Mutating a minibinder against a hemerythrin-like protein

The target is a hemerythrin-like domain-containing protein from a Gammaproteobacteria bacterium. Its site is a mostly helical surface, bordered by loops, where nonpolar side chains lie among several acidic ones.

Target sequence: MPSLPFWTPRLSVGNALLDAQHITLLELSREMLRILADRPRNNEAIYVLLRDIAECYESHGELEEQVLALDGSAALYEHRRRAELIRTELREQLASAKENTTDRTALAAAVGAWIDHHIGELRSPLAGS

Starting minibinder, 74 residues: DYLKLKPGETLIIPIGDDIFYVNSIIRLDPSENDPKRLKLVVVHEKKGEYTPFIVDLKKEPTIEEVKEILKKYQ

Predicted complex (target, then binder):
């Protein structure tokens, strides 16, 4: 099971709305990893939580694009590309969860990778430095 | 009225000179079938400083109940 960081002020991007969304994504992801490791297995919980994760990434991506566009950042193309990769994987995992065919090891790895990709973007010019 | 936020949606609640940025998430209890357990994810802005905190809830709160919770953090 991947280990997720706890949010600290060092992860702040200087925008309270984005910061709150980052904390929410981390907590949703941590809850997903807990459920994937837990017994008894709860397929409904996987689907419900994954849907919430997907909605959060969608809302977050929209706000991040607005911020990057206002700054005229060259990072906007890479942000869109990476966001689309996460979105595509989320759609695939949602389909599997809805059919109760989730590969729990693969989903746990994907959840960790989505955070790792997104935390990597947080250390990029989006933080306004 | 009950707090109704989509994941990632933020409710901004000013209380006095403080501003609270509130998200909510469902916390699922593995020992129960009820998907309605909630956390509040909050960023508290006071005098330009941001302090995050999380509140575990056992049921969906009303907006008034959220405000009462937030006042404890001022």
């Amino acid at each position: 099971m991947p280990s997720l960081p706890f949010w600290t002020p060092r992860l702040s991007v200087g925008n309270a709305l984005l910061d709150a969304q980052h904390i929410t994504l981390l907590e949703l992801s941590r809850e997903m990893l807990r459920i994937l490791a837990d017994r008894p297995r709860n397929n409904e919980a996987i689907y419900v939580l994954l849907r919430d994760i997907a909605e959060c990434y969608e809302s977050h991506g929209e706000l991040e694009e607005q911020v990057l566009a206002l700054d005229g950042s060259a990072a906007l193309y890479e942000h869109r590309r990476r966001a689309e990769l996460i979105r595509t994987e989320l759609r695939e995992q949602l389909a599997s969860a809805k059919e109760n065919t989730t590969d729990r090891t693969a989903l746990a790895a994907a959840v960790g990778a989505w955070i790792d990709h997104h935390i990597g973007e947080l250390r990029s010019p989006l933080a306004g430095s | 009225d009950y707090l109704k936020l989509k994941p990632g949606e933020t409710l901004i609640i000013p209380i006095g000179d403080d501003i609270f940025y509130v998200n909510s998430i469902i916390r699922l209890d593995p020992s129960e079938n009820d998907p309605k357990r909630l956390k509040l994810v909050v960023v508290h802005e006071k005098k330009g400083e941001y302090t995050p905190f999380i509140v575990d809830l056992k049921k969906e709160p009303t907006i008034e109940e959220v405000k009462e919770i937030l006042k404890k953090y001022q």

The binder meets this site with four strands and a loop. All structures and binding effects here are computational predictions, with no experimental measurement behind them. Each design is made from the best one so far, called the parent, and is compared with it.

Design 1. If we introduce N23L, the prediction is steady binding. Binder Asn23, on strand 2, hydrogen bonds to target Thr24. Leucine cannot make that bond and rests against target Leu17 instead. The pose shifts, taking binder Thr10 and Tyr21 off that leucine and bringing binder Ile26 onto target Thr24. The gains and losses appear to cancel, and the parent stays.

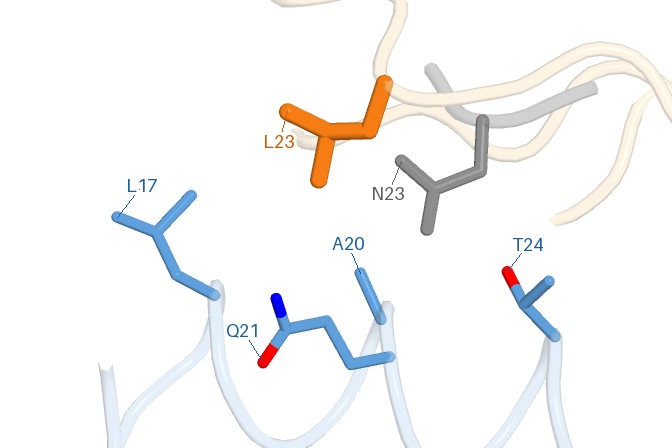
N23L near target Leu17 and Thr24, with the old side chain in gray, the new one in orange and target residues in blue. Each close-up shows one of several predicted models, with close polar atoms joined by dashes; some don't hold up in repeat predictions, and the text doesn't count them.

Design 2. If the binder is given P7N, it is expected to bind the target about as before. Binder Pro7 sits in a loop against target Asp52, Glu55 and Cys56, whereas asparagine only grazes Glu55. In the shifted pose, binder Asn23 loses its hydrogen bond, but binder Arg37 gains a salt bridge to target Glu31, which may compensate. The proline is kept.

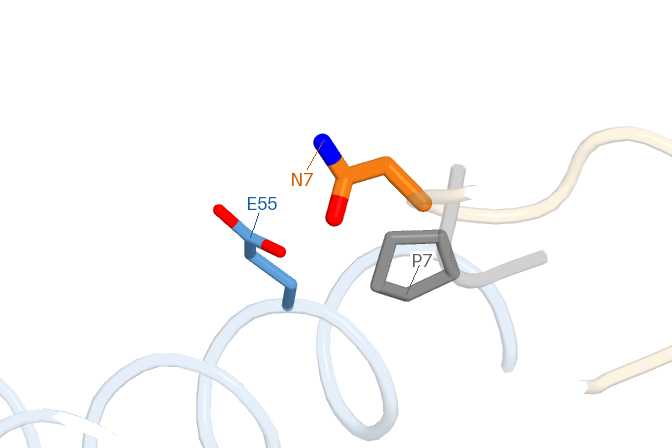
P7N beside target Glu55, with the old binder laid onto the new pose.

Design 3. The binder bearing P52K is predicted to stick to the target less well than the parent. On strand 4, lysine touches target Trp7 and Ile23 just as proline does, while binder Asn23 loses its bond to target Thr24. Designs 1 and 2 tolerate that loss, so a likelier cause is a long, charged side chain placed against nonpolar ones. The parent stays.

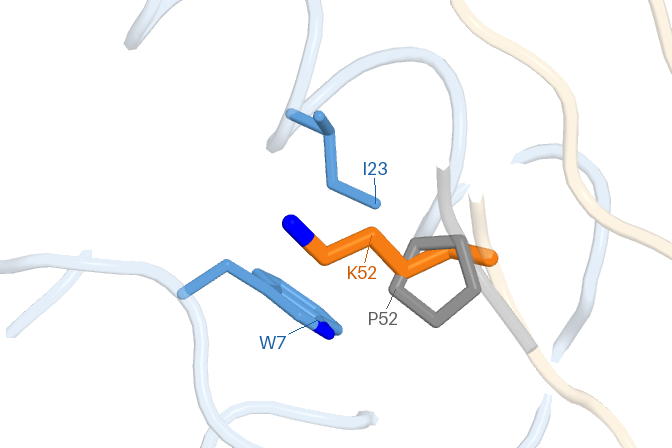
P52K with target Trp7 and Ile23.

Design 4. We try P52A; binding to the target rises sharply, per model. Alanine keeps the contact with target Trp7 and gives up Ile23. Binder Val43 now reaches target Asp19, and binder Arg37 moves near the like-charged target Arg34. Alanine is small and restores the backbone NH that proline lacks, so strand 4 may settle more comfortably, though the contacts alone hardly explain so large a gain. This becomes the parent.

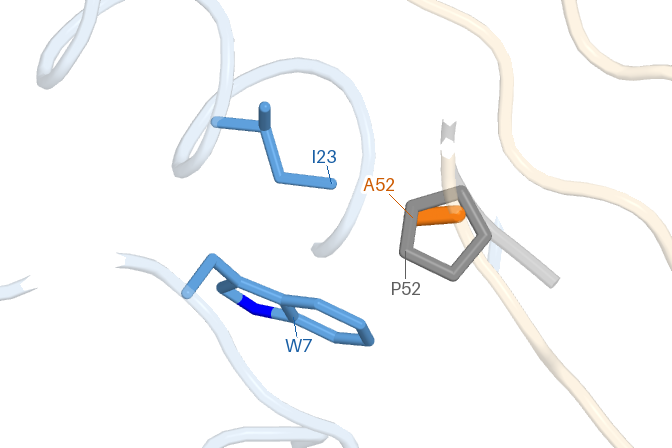
P52A with target Trp7 and Ile23.

Design 5. Given V41Y, the variant is expected to fall far short of the parent in binding the target. Binder Val41, on strand 3, lies against target Ile23, while tyrosine meets target Glu27 instead. The salt bridge from binder Lys39 to that glutamate disappears, and the binder loop loses its hold on target Gln21 and Cys56. The ring is probably too bulky for this space. Valine stays.

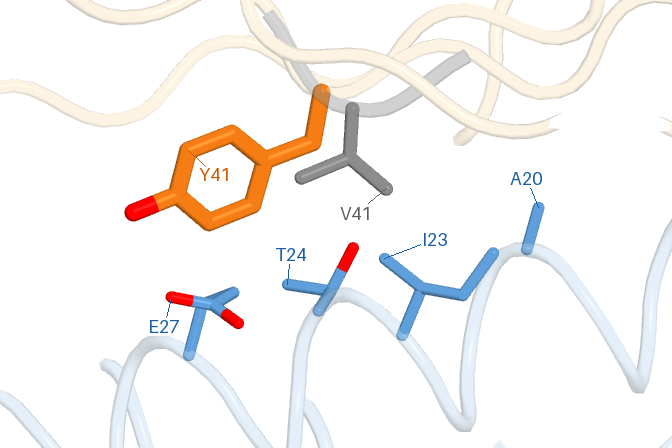
V41Y among target Ala20, Ile23, Thr24 and Glu27.

Design 6. If this binder is edited by R27E, it is predicted to bind the target more strongly. Binder Arg27, on strand 2, only brushes target Leu49 and Asp52. The glutamate lies against target Glu31, and binder Leu28 gains contact with target Val48. Two nearby negative charges should repel, so the benefit presumably comes from better packing or from removing the long arginine. R27E is carried forward with P52A.

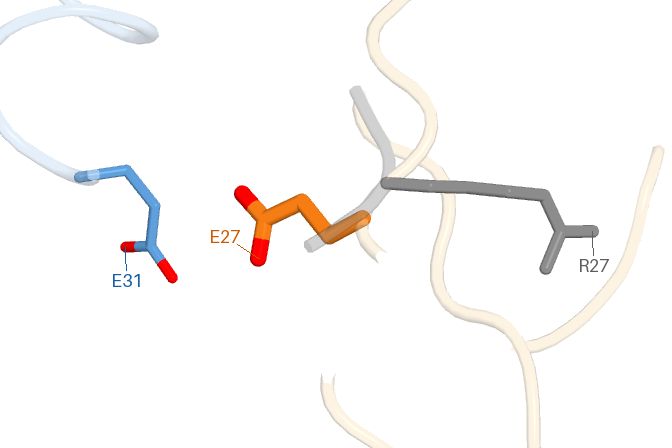
R27E next to target Glu31.

Design 7. If we introduce K39Q, the computed result is looser binding. Binder Lys39, on strand 3, forms a salt bridge with target Glu27, while neutral glutamine finds no lasting partner. Binder Glu27 also stops packing against target Glu31. The two losses may add up, though they do not establish that the salt bridge itself is required. Lysine stays.

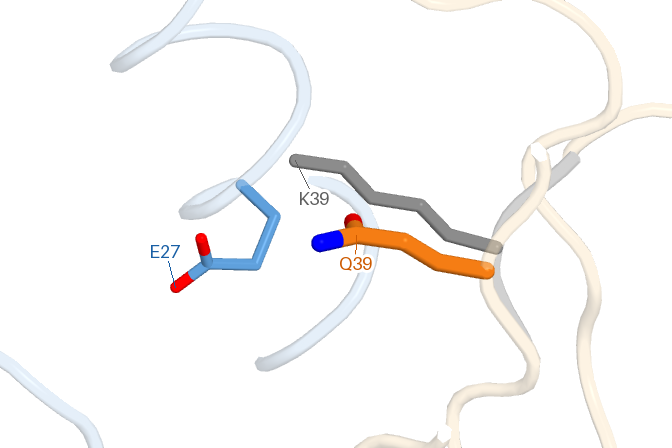
K39Q with target Glu27.

Design 8. If the binder is given I25L, its predicted binding is much the same. Binder Ile25, on strand 2, covers target Thr24, Glu27 and Leu28. Leucine keeps Thr24 and Leu28, and the Glu27 residues of binder and target come close together. A nonpolar side chain of equal size seems to serve equally well despite its different branching. The parent is unchanged.

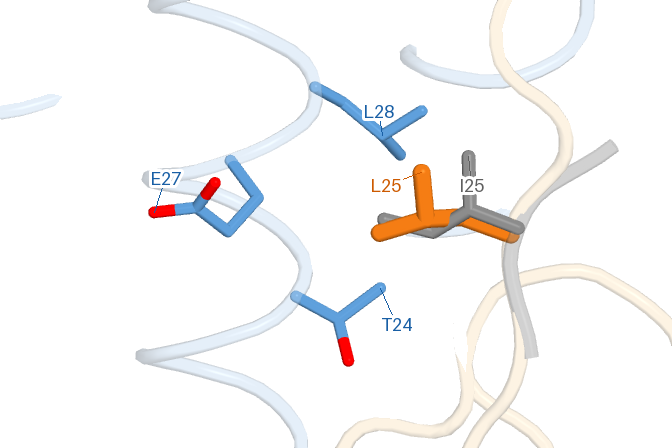
I25L against target Thr24, Glu27 and Leu28.

Design 9. The binder bearing T10Y is modelled as sticking to the target far worse than the parent. Both threonine and tyrosine touch target Leu17 from strand 1. With tyrosine, however, binder Ile12 leaves that leucine, and binder Lys6 and Pro7 leave target Glu55. The large ring may prop the strand and the adjoining loop away from the surface. Threonine stays.

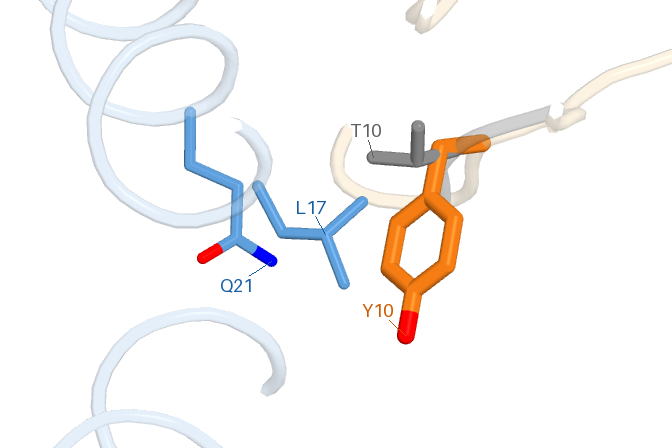
T10Y near target Leu17 and Gln21.

Design 10. We try K4N + E27L + Y50L; modelled binding to the target rises. Binder position 4, in a loop, makes no lasting contact as either residue. Binder Leu27 still lies against target Glu31, now without opposing its charge, and binder Leu50 on strand 4 keeps the tyrosine's contacts with target Gly14 and Ala16. Binder Lys6 leaves target Glu55. Relief of repulsion is a plausible reason, but no single mutation can be credited. All three enter the parent.

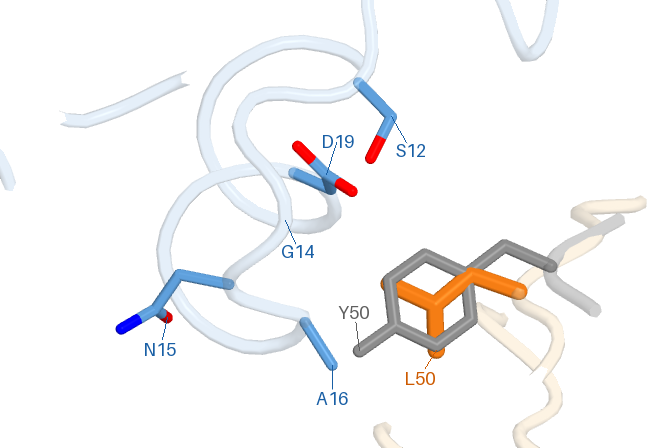
Y50L beside target Gly14, Asn15 and Ala16.

Design 11. Given P7I + K39R + V41I, the variant is expected to roughly equal the parent in binding the target. Binder Ile7 keeps the proline's partners, and binder Arg39 preserves the salt bridge to target Glu27. Binder Ile41 extends from target Ile23 to Thr24 and Glu27, and binder Leu28 gains a backbone hydrogen bond to target Arg34. Perhaps offsetting this, binder Ile25 leaves target Thr24 and binder Arg37 loses its bridge to target Glu31. None is carried forward.

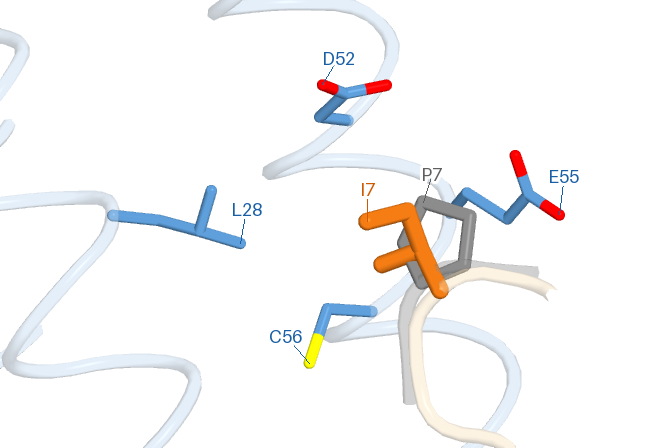
P7I with target Asp52, Glu55 and Cys56.

Design 12. If this binder is edited by G8R + I25Y + I26R, it is predicted to bind the target much less strongly. In the binder loop, Arg8 trades the glycine's backbone hydrogen bond to target Gln21 for one to Ser59 and leans on target Glu55, while binder Pro7 loses target Glu55 and Cys56. On strand 2, binder Tyr25 misses target Thr24, and binder Arg26 lacks even the isoleucine's faint contact with target Asp52. Loop disruption or added bulk could be responsible, but the effects cannot be separated. The parent stays.

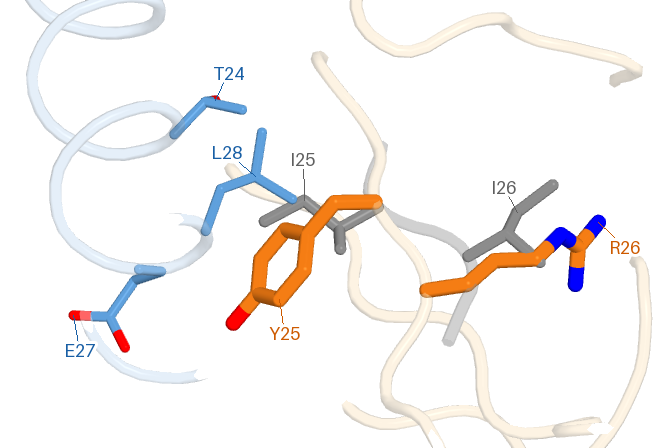
I25Y + I26R near target Thr24, Glu27 and Leu28.

Design 13. If we introduce L50V, what the model shows is steady binding. Binder Leu50 rests on target Gly14 and Ala16, while the shorter valine only skims target Trp7 and Pro9. Giving up this packing has little apparent cost, which suggests that the position carries little of the interface. Leucine is retained.

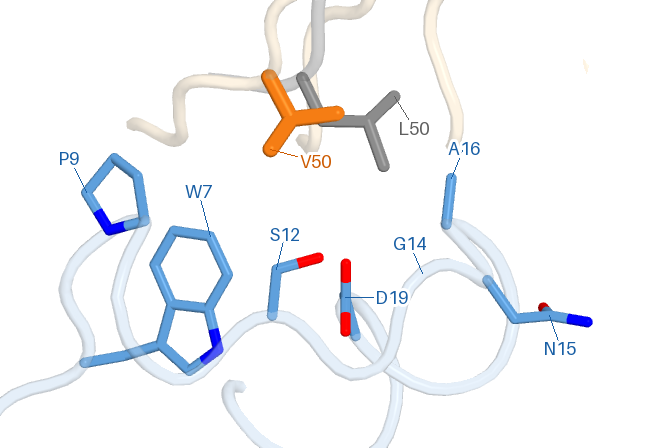
L50V with target Trp7, Pro9, Gly14 and Ala16.

Design 14. If the binder is given G8V, it is expected to bind the target worse. Valine loses the backbone hydrogen bond to target Gln21 and settles on target Glu55, Cys56 and Ser59. Binder Pro7 loses the first two of these, and binder Ile12 leaves target Leu17. The loop changes echo design 12, suggesting that a side chain here displaces the proline or disfavors a backbone shape open to glycine. Glycine stays.

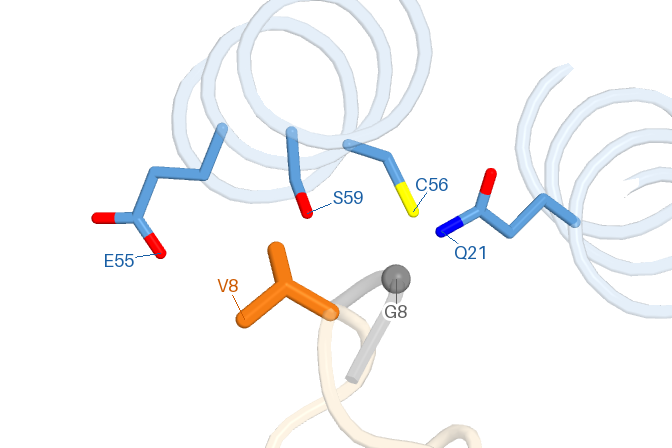
G8V among target Gln21, Glu55, Cys56 and Ser59.

Design 15. The binder bearing I25L + L27I + L28H is predicted to stick to the target about as well as the parent. Along strand 2, binder Leu25 holds target Glu27 and Leu28 but loses Thr24, and binder Ile27 stays on target Glu31. Binder His28 reaches target Val48, where the leucine has no lasting partner, while binder Arg37 loses its salt bridge. These exchanges seem to balance, and the parent is kept.

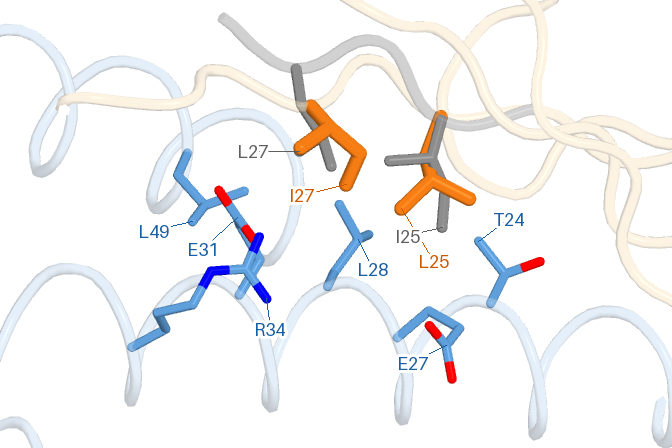
I25L + L27I along target Thr24, Glu27, Leu28 and Glu31.

Design 16. We try V43I; binding to the target holds steady, per model. On strand 3, both side chains meet target Ala16, Asp19 and Ala20. Isoleucine keeps the nonpolar, branched character of valine, and its extra carbon apparently fits without finding a new partner. Valine stays.

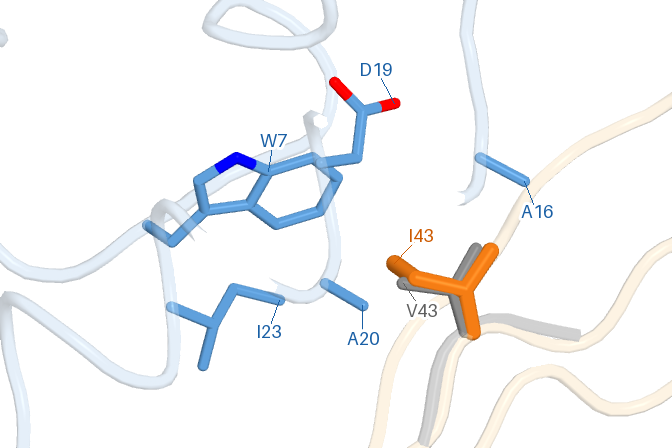
V43I against target Ala16, Asp19 and Ala20.

Design 17. Given K39H, the variant is expected to roughly match the parent in binding the target. Histidine makes only glancing contact with target Glu27, so the lysine's salt bridge is gone. Binder Arg37 loses both its bridge to target Glu31 and its unfavorable closeness to target Arg34. The bridge from position 39 thus seems dispensable, and the contacts do not clearly explain why histidine is tolerated when glutamine is not. The parent stays.

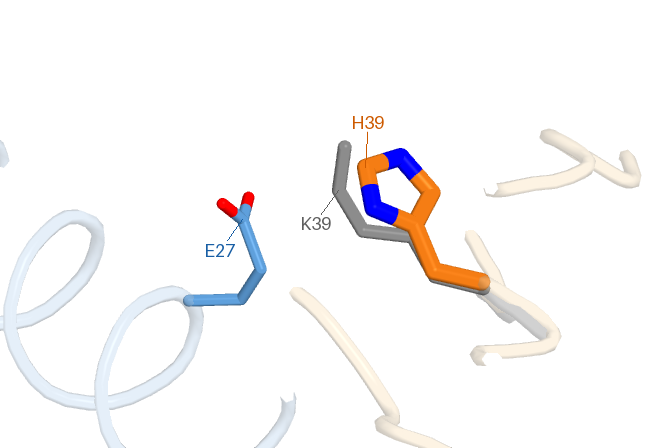
K39H with target Glu27.

Design 18. If this binder is edited by V41F, it is computed to bind the target much less strongly. Phenylalanine spreads from target Ile23 onto Thr24 and Glu27, and binder Ile25 loses both of the latter. Isoleucine reaches the same residues in design 11 with no net penalty, whereas tyrosine also fares badly, so the likely problem is the bulk of a rigid ring. Valine stays.

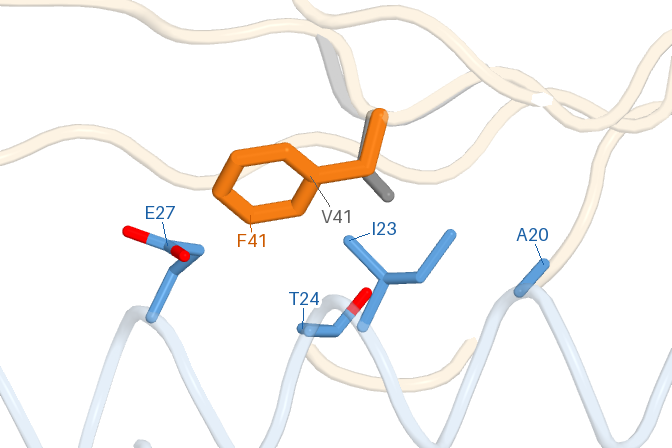
V41F among target Ala20, Ile23, Thr24 and Glu27.

The best overall is design 10, which carries K4N + R27L + Y50L + P52A relative to the start. It is predicted to bind far better than the starting binder, and its interface is modelled with confidence.

Final sequence: DYLNLKPGETLIIPIGDDIFYVNSIILLDPSENDPKRLKLVVVHEKKGELTAFIVDLKKEPTIEEVKEILKKYQ

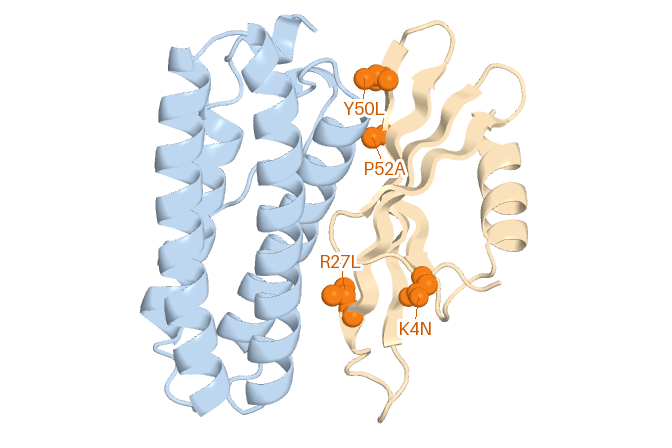
The final complex, with the target in pale blue, the binder in pale orange and side chains that differ from the start as orange spheres.

Against this target, the predictions favor a sheet face of compact, mostly nonpolar side chains. Binder Thr10, Ile12 and Tyr21 gather around target Leu17. Binder Val43 covers target Ala16, Asp19 and Ala20, binder Val41 meets target Ile23, and binder Ile25 spans target Thr24, Glu27 and Leu28. Similar aliphatic residues are tolerated at binder positions 25, 41 and 43. The clearest gain comes from alanine at binder position 52, against target Trp7, while position 50 accepts leucine or valine.

Around this face, the predictions favor glycine at binder position 8, with its backbone bond to target Gln21, and a residue such as leucine at binder position 27 to lie against target Glu31. Opposite target Glu27, binder position 39 is served by lysine, with histidine tolerated and arginine acceptable in combination. The binder changes to avoid are aromatic rings at position 41, tyrosine at 10, a bulky side chain at 8, lysine at 52 and glutamine at 39. Larger side chains that touch more of this target can cost their neighbors contacts and weaken predicted binding.